Reading a TonB-domain surface: a study guide to one minibinder

The most distinctive residue of this site is an arginine set close to several prolines, a positive charge beside greasy, rigid neighbors. It belongs to the TonB C-terminal domain-containing protein of Apibacter adventoris. The binder is an 89-residue minibinder. All structures and outcomes here are computed predictions, not experimental findings.

Target sequence: MKKLFILFLSLVSIPLFCQEKDTLLALPAAPNVINENTIFDGNTEVEAQYFEGIAALKNFFAKYIKYPETAINKGTEGRFLIKFVVEKDGTISNPTIIDDIGDGCGEEAIKVVKLTSGKWKAAQVNGMPVRSVYRFPVFFRIPTEPQLKPKRKSKKMH
Starting binder sequence: MSLSKKEAGEAFLDLLDEVGEKGLSSEEFYKKAKEILRNYYKDDEDFDFEELENNEDDFKEAVFYLLALEYKEQKGHYGFYAFFFEEEQ

Computed backbone of the complex, before any changes:
């Protein structure tokens, strides 16, 4: 499988090193030790996916997440990320919250994401399943009745 | 005639279930959601539904509000159903 990996090396002060060079940023690849414990964070040929896709994952969260009563009572709302590892066998591990909004929201998101374990397709490198990091946004928003502009009284058209 | 608040909320909950069961695209979800809201507001002569349709934030809030109210009535607690209205990433 091919990943477009563009290497660029900036040359210095040898006479006649004014040769044209690629303008792409190039870094020598550090030696990588890849083994069964390696966890990829990006740089996979196929990304990890929830089995039925992102819409199904969003719907699963919509159906099973419970807005904590403490959060409702305090008016706590916001967006945060849940980060976890998608394992080679489609299970998940090590769910953690990035920038938790508090009041039980992070704990609820962790509970719900654990219910998805076993329903993932692992990421792939060289056609082989690998362990990889997945990040998923979670939104807690308190419903409010929208304040919409009324039409002018008794106006019919325009 | 126009949908009641409860009927609109029930229709949105059914639509949410349809997304999970049939894998509706975002476009198909929005199209059906607009029809539900139009039927909810259609007898309100003092309300500019065209303005609502053209303001994505107000549209999302109206759907979210009606869905959340009915969900709480049925489940006894608020849920989490704003995903289809949030920006990706």
């Amino acid at each position: 499988m091919k990943k477009l990996f563009i290497l660029f090396l900036s040359l210095v002060s040898i006479p006649l090193f004014c040769q044209e060079k690629d303008t792409l940023l190039a870094l020598p690849a550090a030696p990588n030790v890849i083994n069964e414990n390696t966890i990829f964070d990006g740089n996979t040929e196929v990304e990890a996916q929830y089995f039925e896709g992102i819409a199904a994952l969003k719907n699963f969260f919509a159906k099973y997440i419970k807005y904590p009563e403490t959060a409702i009572n305090k008016g706590t709302e916001g967006r945060f990320l849940i980060k976890f590892v998608v394992e080679k066998d489609g299970t998940i591990s090590n769910p953690t919250i990035i920038d938790d909004i508090g009041d039980g929201c992070g704990e609820e998101a962790i509970k719900v994401v654990k219910l998805t374990s076993g329903k993932w397709k692992a990421a792939q490198v060289n056609g082989m399943p690998v362990r990889s990091v997945y990040r998923f946004p979670v939104f807690f928003r308190i419903p409010t009745e929208p304040q919409l502009k009324p039409k002018r009284k008794s106006k019919k058209m325009h | 005639m126009s949908l009641s608040k409860k009927e609109a909320g029930e229709a949105f909950l059914d639509l949410l279930d349809e997304v999970g069961e049939k894998g509706l695209s975002s476009e198909e979800f929005y199209k059906k959601a607009k029809e539900i809201l139009r039927n909810y507001y259609k007898d309100d002569e003092d309300f500019d539904f065209e303005e609502l349709e053209n303001n994505e934030d107000d549209f999302k809030e109206a759907v979210f509000y009606l869905l959340a109210l009915e969900y709480k009535e049925q489940k006894g607690h608020y849920g989490f159903y704003a995903f289809f209205f949030e920006e990706e990433q």

The arginine is target Arg141, near Pro143 and Pro146. Nearby lie a strand containing Phe139, a helix containing Asn59 and Lys63, and a tail containing Leu148. In the starting model, binder helix 4 covers the arginine and prolines, while the loop and helix around binder residues 77 to 86 cover the strand and helix. Each mutant below is compared with the running best, which at first is the starting design.

1. What happens with phenylalanine 64 to tyrosine and histidine 77 to glutamate? Phe64, on helix 4, packs against target Arg141 and Pro143; His77, in a loop, rests on target Lys66.
Result: The mutant underperforms in silico, and the running best stays. The model settles on no reliable arrangement, so new contacts cannot be read. The hydroxyl added to the ring at 64 may suit its packed setting poorly, but the two changes are not separated.

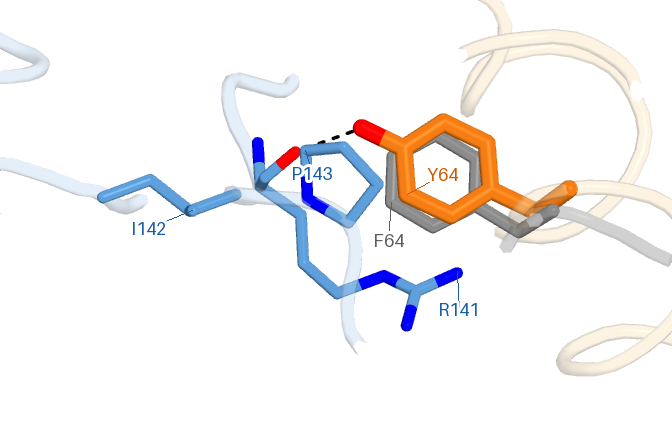
Phenylalanine 64 to tyrosine near target Arg141, Ile142 and Pro143, with the old side chain gray, the new one orange and the target blue. The close-ups each come from a single predicted structure, whose polar contacts are dashed; the text goes by what most predictions agree on, which may be fewer bonds.

2. What if phenylalanine 64 to aspartate is paired with tyrosine 71 to valine? Phe64 has the contacts just described; Tyr71, also on helix 4, only grazes target Lys63 and Ile65.
Result: Again the running best is kept, as this mutant underperforms it. The predicted placement is too uncertain to show new contacts. Aspartate could attract Arg141 but lacks an aromatic surface for Pro143, a possible reason for the drop, though the valine may contribute.

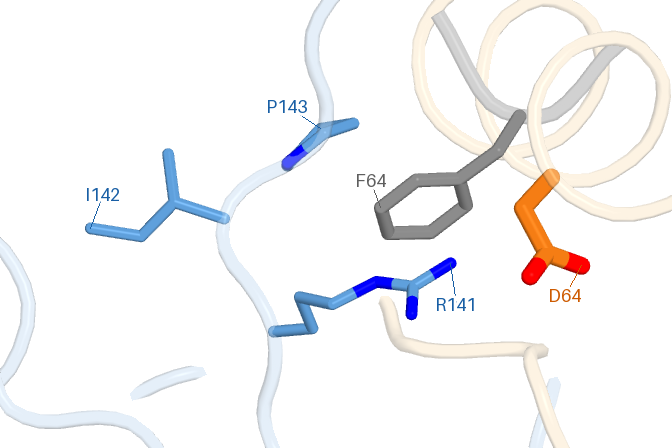
Phenylalanine 64 to aspartate, drawn with target Arg141, Ile142 and Pro143.

3. How does the design respond to phenylalanine 83 to tryptophan with glutamate 86 to methionine? Phe83, on helix 5, touches target Lys58, Phe61 and the strand from Phe136 to Phe139. Glu86, in the loop after it, packs on Phe139 and forms a salt bridge with Arg141.
Result: It performs on a par with the running best, which is unchanged. Trp83 keeps only Lys58, while Met86 packs on Lys58, Phe136 and Pro137. The hydrophobic methionine may offset some of the contact lost at 83.

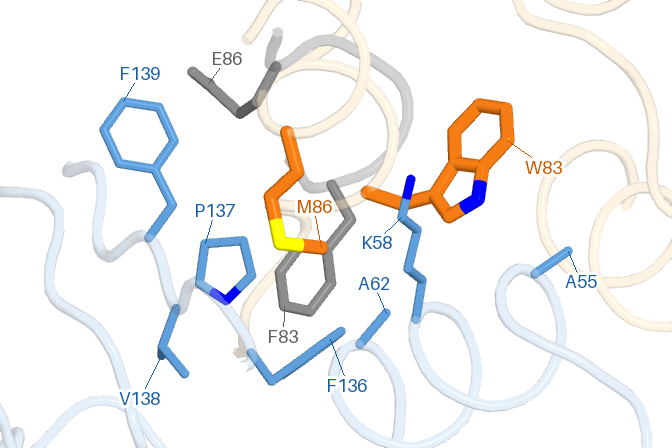
Phenylalanine 83 to tryptophan and glutamate 86 to methionine, with target residues including Lys58, Pro137 and Phe139.

4. What do lysine 60 to glutamine and glycine 76 to tyrosine do? Lys60, on helix 4, has no steady target contact, and Gly76, in a loop, lies only at the fringe of target Glu69.
Result: The mutant underperforms, leaving the running best in place. Its interface is not modelled with confidence. Tyrosine is far bulkier than glycine and might disturb the loop, but the contacts cannot confirm this or clear the change at 60.

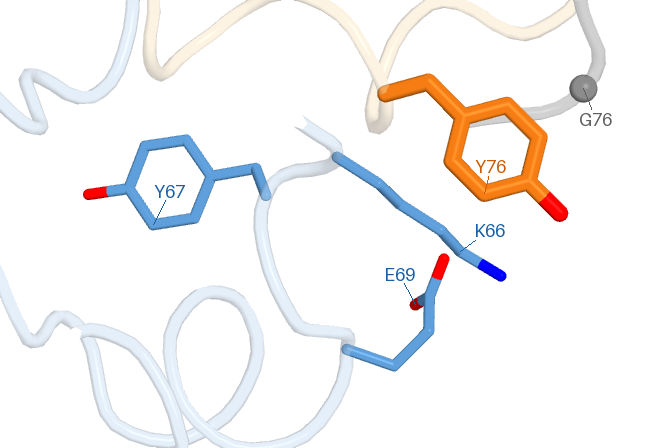
Glycine 76 to tyrosine, laid onto the earlier design's pose, with target Lys66, Tyr67 and Glu69.

5. Can valine 19 to isoleucine and glutamate 86 to proline be accommodated? Val19, on helix 1, lightly touches target Ala55 and Asn59; Glu86 packs on Phe139 and pairs with Arg141.
Result: In silico this one matches the running best, which is retained. Ile19 still only brushes Ala55, and Pro86 has no steady contact. The backbone of binder Leu16 gains a hydrogen bond to Asn59, which may partly compensate for the lost salt bridge.

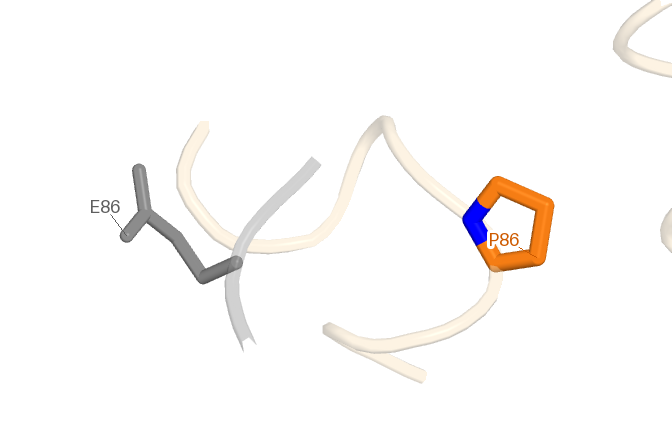
Glutamate 86 to proline, with the old binder laid onto the new pose and no target residue close enough to be drawn.

6. What follows from aspartate 14 to lysine and phenylalanine 80 to proline? Asp14, on helix 1, has no steady target contact. Phe80, in the loop before helix 5, packs on target Phe61, Ile65, Val138, Phe139 and Phe140.
Result: The running best survives, because the mutant underperforms. No dependable bound arrangement emerges. Proline restricts the backbone, which may be unwelcome in this loop, but the charge reversal at 14 was made at the same time.

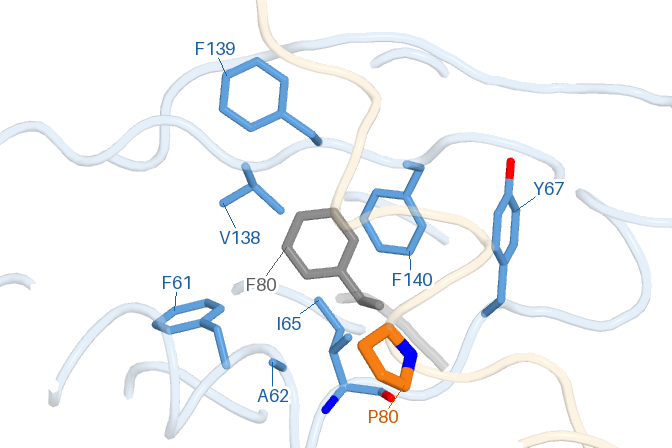
Phenylalanine 80 to proline, laid onto the earlier design's pose, with target residues including Phe61, Ile65 and Phe139.

7. What if phenylalanine 80 to alanine is joined by phenylalanine 83 to asparagine? Phe80 spans Phe61, Ile65 and the strand from Val138 to Phe140; Phe83 covers Lys58, Phe61 and Phe136 to Phe139.
Result: This mutant outperforms the running best and replaces it, carrying both changes forward. Ala80 packs on Ile65 and forms a backbone-to-backbone hydrogen bond with Ala62. Asn83 packs on Val138 and Phe139, and its side chain hydrogen-bonds to the backbone of Phe139. These polar links may repay the lost aromatic contact, though neither change is isolated.

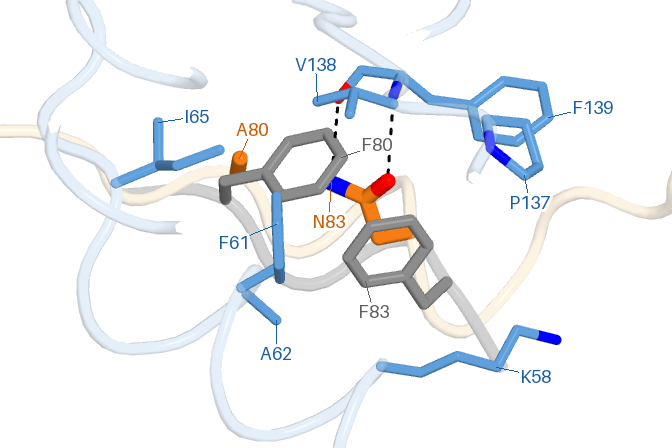
Phenylalanine 80 to alanine and phenylalanine 83 to asparagine, with target residues including Ala62, Ile65, Val138 and Phe139.

8. How do aspartate 17 to asparagine and histidine 77 to valine fare? Asp17, on helix 1, forms a salt bridge with target Lys63, and His77 packs on Lys66.
Result: The mutant underperforms, so neither change is kept. Asn17 has a hydrogen bond to Lys63 but no charge to pair with it, a plausible weakness. Val77 still packs on Lys66. Elsewhere, Ala80 loses its backbone link to Ala62, so the cause remains shared.

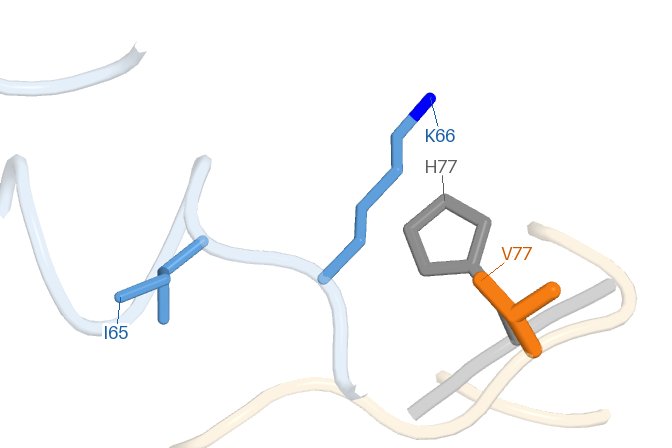
Histidine 77 to valine beside target Ile65 and Lys66.

9. What does glycine 20 to alanine do by itself? Gly20, on helix 1, barely reaches target Ala55, Ala56 and Asn59.
Result: It outperforms in silico and becomes the running best. Ala20 now packs on Ala56 and Asn59. The added methyl group probably supplies a little useful contact without demanding much room.

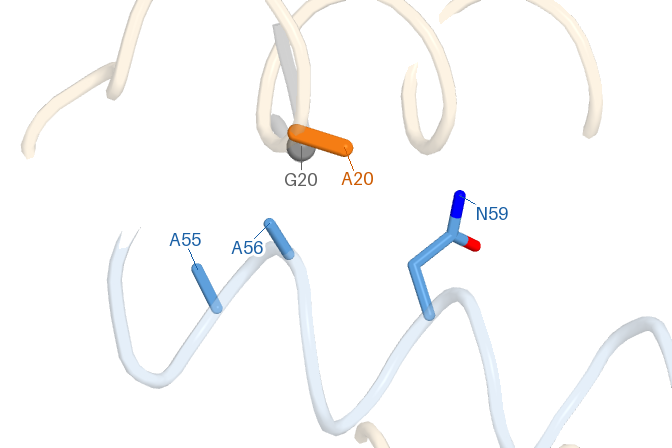
Glycine 20 to alanine, with target Ala55, Ala56 and Asn59.

10. What is the effect of glutamate 61 to aspartate with tyrosine 71 to histidine? Both are on helix 4. Glu61 forms a salt bridge with Arg141; Tyr71 packs on Lys63 and its side chain hydrogen-bonds to that residue's backbone.
Result: The pair outperforms the running best, and both changes carry forward. Yet Asp61 only brushes Pro146 in this model, and His71 keeps its packing on Lys63 without the hydrogen bond. Binder Phe84 gains contact with Lys58 and Asn59. These mixed shifts do not clearly explain the gain.

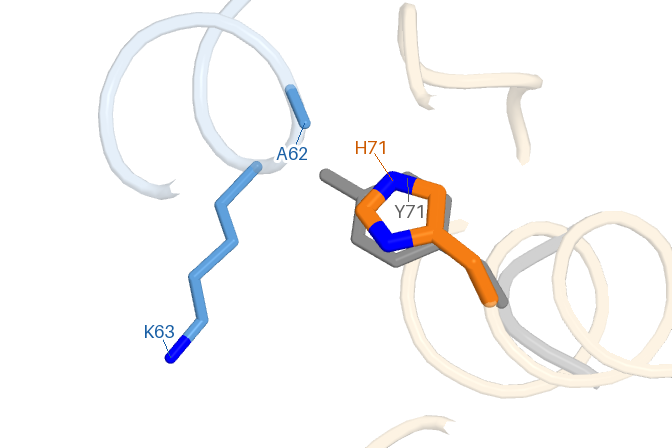
Tyrosine 71 to histidine, with target Ala62 and Lys63.

11. Do tyrosine 65 to phenylalanine and glutamate 86 to aspartate alter the prediction? Tyr65, on helix 4, packs along target Pro143 to Pro146; Glu86 packs on Phe139 and pairs with Arg141.
Result: The two designs are level, and the running best stays. Phe65 keeps every listed contact, while Asp86 keeps Phe139 but loses the salt bridge. The aromatic ring, rather than its hydroxyl, probably does most of the work at 65.

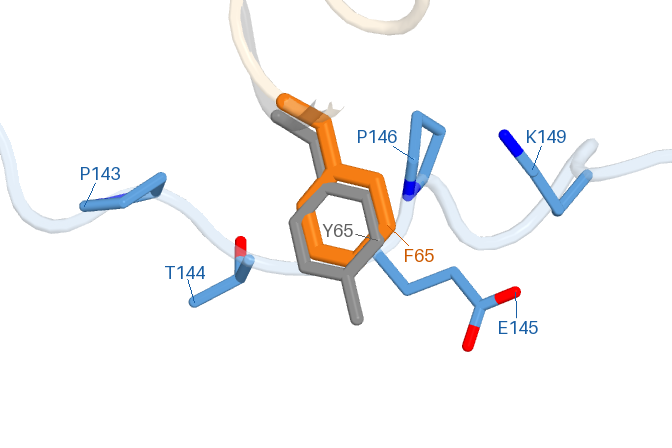
Tyrosine 65 to phenylalanine, with target residues including Pro143, Glu145 and Pro146.

12. What happens on changing alanine 80 to phenylalanine alone? Ala80 packs on Ile65 and has the backbone link to Ala62.
Result: The mutant underperforms by a wide margin, and alanine remains. Phe80 reaches Ile65, Val138, Phe139 and Phe140, but the link to Ala62 disappears, as does Tyr78's backbone link to Tyr67. The larger side chain may gain surface at the cost of this backbone pairing.

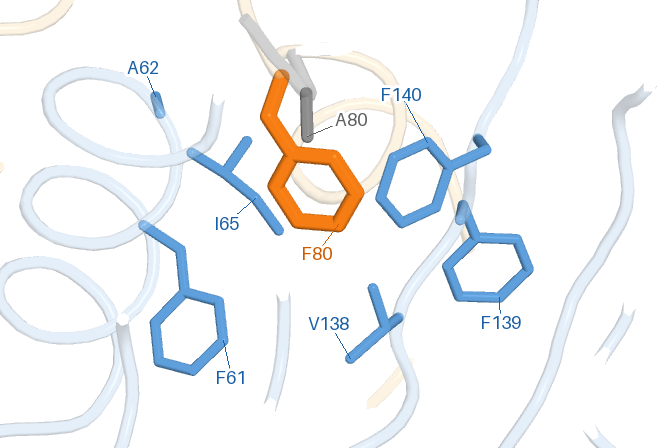
Alanine 80 to phenylalanine, with target residues including Ala62, Ile65, Val138 and Phe139.

13. What of tyrosine 41 to phenylalanine and alanine 82 to isoleucine? Tyr41, on helix 2, packs on target Leu148; Ala82, on helix 5, packs on Phe139.
Result: Far behind the running best, this mutant underperforms and is dropped. Phe41 still packs on Leu148. Ile82 instead meets Lys58 and Ala62, Ala80 loses its backbone link, and Tyr81 moves from Ala62 to Phe139 and Arg141. Isoleucine's extra bulk may displace this segment, although the changes are not separated.

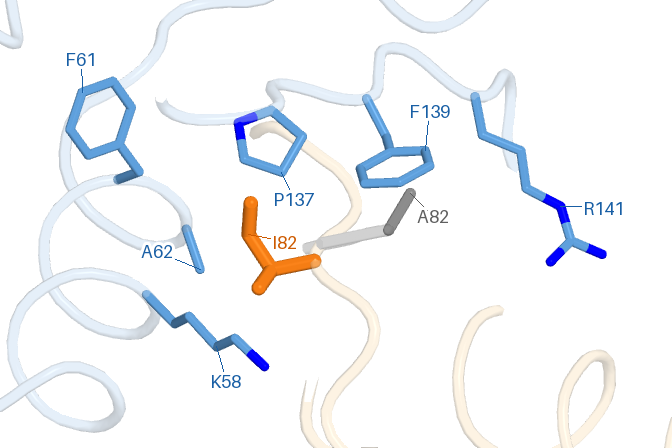
Alanine 82 to isoleucine, with target residues including Lys58, Ala62, Phe139 and Arg141.

14. What does phenylalanine 64 to alanine reveal on its own? Phe64 still packs on Arg141 and Pro143.
Result: The running best holds, since the mutant underperforms. Ala64 has no steady target contact, and Ala20 loses its packing on Asn59. Alanine is probably too small to replace the aromatic ring.

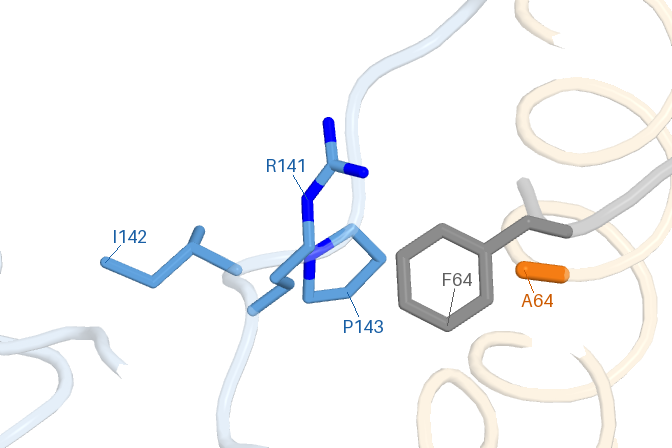
Phenylalanine 64 to alanine, with target Arg141, Ile142 and Pro143.

15. Does aspartate 46 to glutamate matter? Asp46, in a loop, forms a backbone-to-backbone hydrogen bond with target Lys151.
Result: There is no real difference in silico, and aspartate stays. Glu46 keeps the same bond. Since the charge is also unchanged, the longer side chain seems to add little.

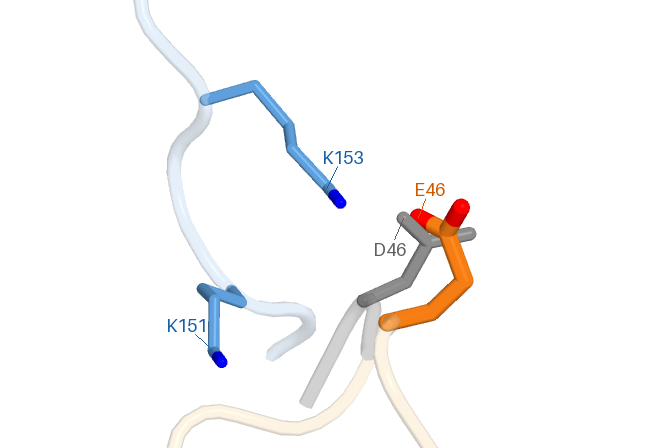
Aspartate 46 to glutamate, with target Lys151 and Lys153.

16. How do alanine 62 to isoleucine and alanine 68 to serine perform together? Both are on helix 4: Ala62 barely meets Pro146, while Ala68 packs on Pro143.
Result: The mutant outperforms its predecessor and becomes the running best with both changes. Ile62 packs on Pro146 and Leu148; Ser68 keeps Pro143. Asp46 loses its backbone bond to Lys151. Isoleucine's larger hydrophobic surface may help, but serine's share is unknown.

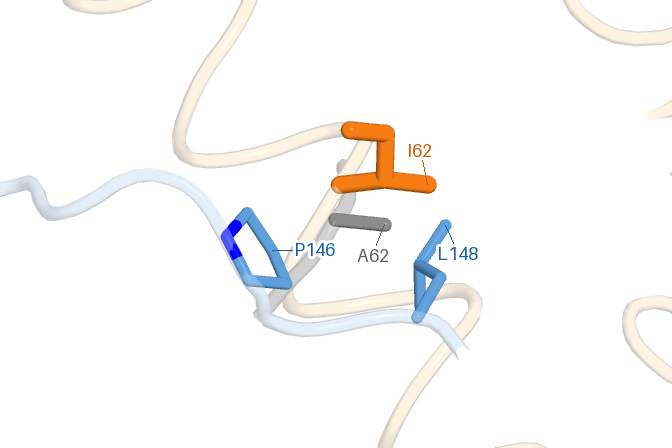
Alanine 62 to isoleucine, with target Pro146 and Leu148.

17. What do lysine 42 to alanine and aspartate 61 to glutamate do? Lys42, on helix 2, has no steady target contact; Asp61 pairs with Arg141 and packs on Pro146.
Result: The mutant equals the running best without displacing it. Ala42 remains without contact, and Glu61 keeps both of Asp61's contacts. Either acid can supply the negative charge facing Arg141.

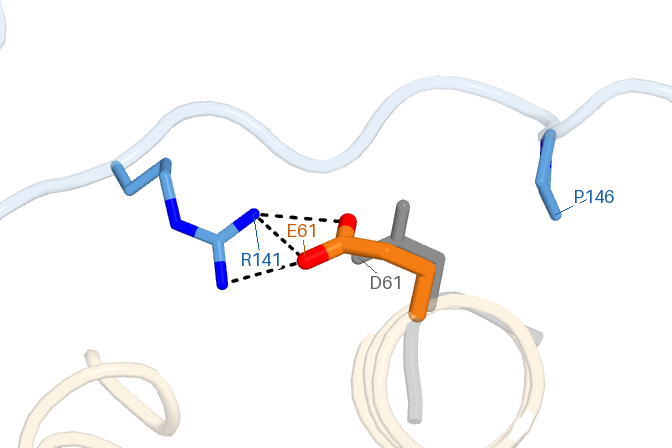
Aspartate 61 to glutamate, with target Arg141 and Pro146.

The overall best is the mutant from trial 16, predicted to be far better than the starting design.

Final binder sequence: MSLSKKEAGEAFLDLLDEVAEKGLSSEEFYKKAKEILRNYYKDDEDFDFEELENNEDDFKDIVFYLLSLEHKEQKGHYGAYANFFEEEQ

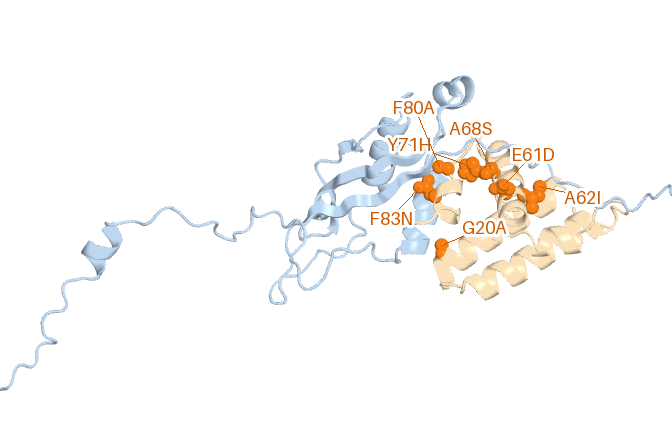
The whole final complex, with the target pale blue, the binder pale orange and the side chains that differ from the start shown as orange spheres.

What this target wants from a binder

Around Arg141 and its prolines, the predictions favor phenylalanine at binder position 64: tyrosine, aspartate and alanine all do worse, though only alanine was tested alone. Position 65 appears to need an aromatic ring, with or without a hydroxyl. An acid suits 61, and its length seems unimportant. Isoleucine at 62 is favored for Pro146 and Leu148, with credit shared with serine 68.

Along the target's helix and strand, the predictions favor small residues at 20 and 80. Alanine 20 improves on glycine, while phenylalanine 80 is strongly disfavored once asparagine 83 is present. Asparagine 83 offers a polar link to Phe139, but its gain arrived with alanine 80. Aspartate 17 suits Lys63, and histidine 71 is acceptable there, though neither was isolated. Position 86 looks tolerant, as methionine, proline and aspartate all leave the prediction level in paired tests.

What to avoid, on these predictions, is losing the ring at 64, adding bulk at 80 and, more tentatively, adding bulk at 82 or removing the charge at 17. More contact is not always better: the backbone links beside Ala62 and Tyr67 may matter more than extra aromatic surface.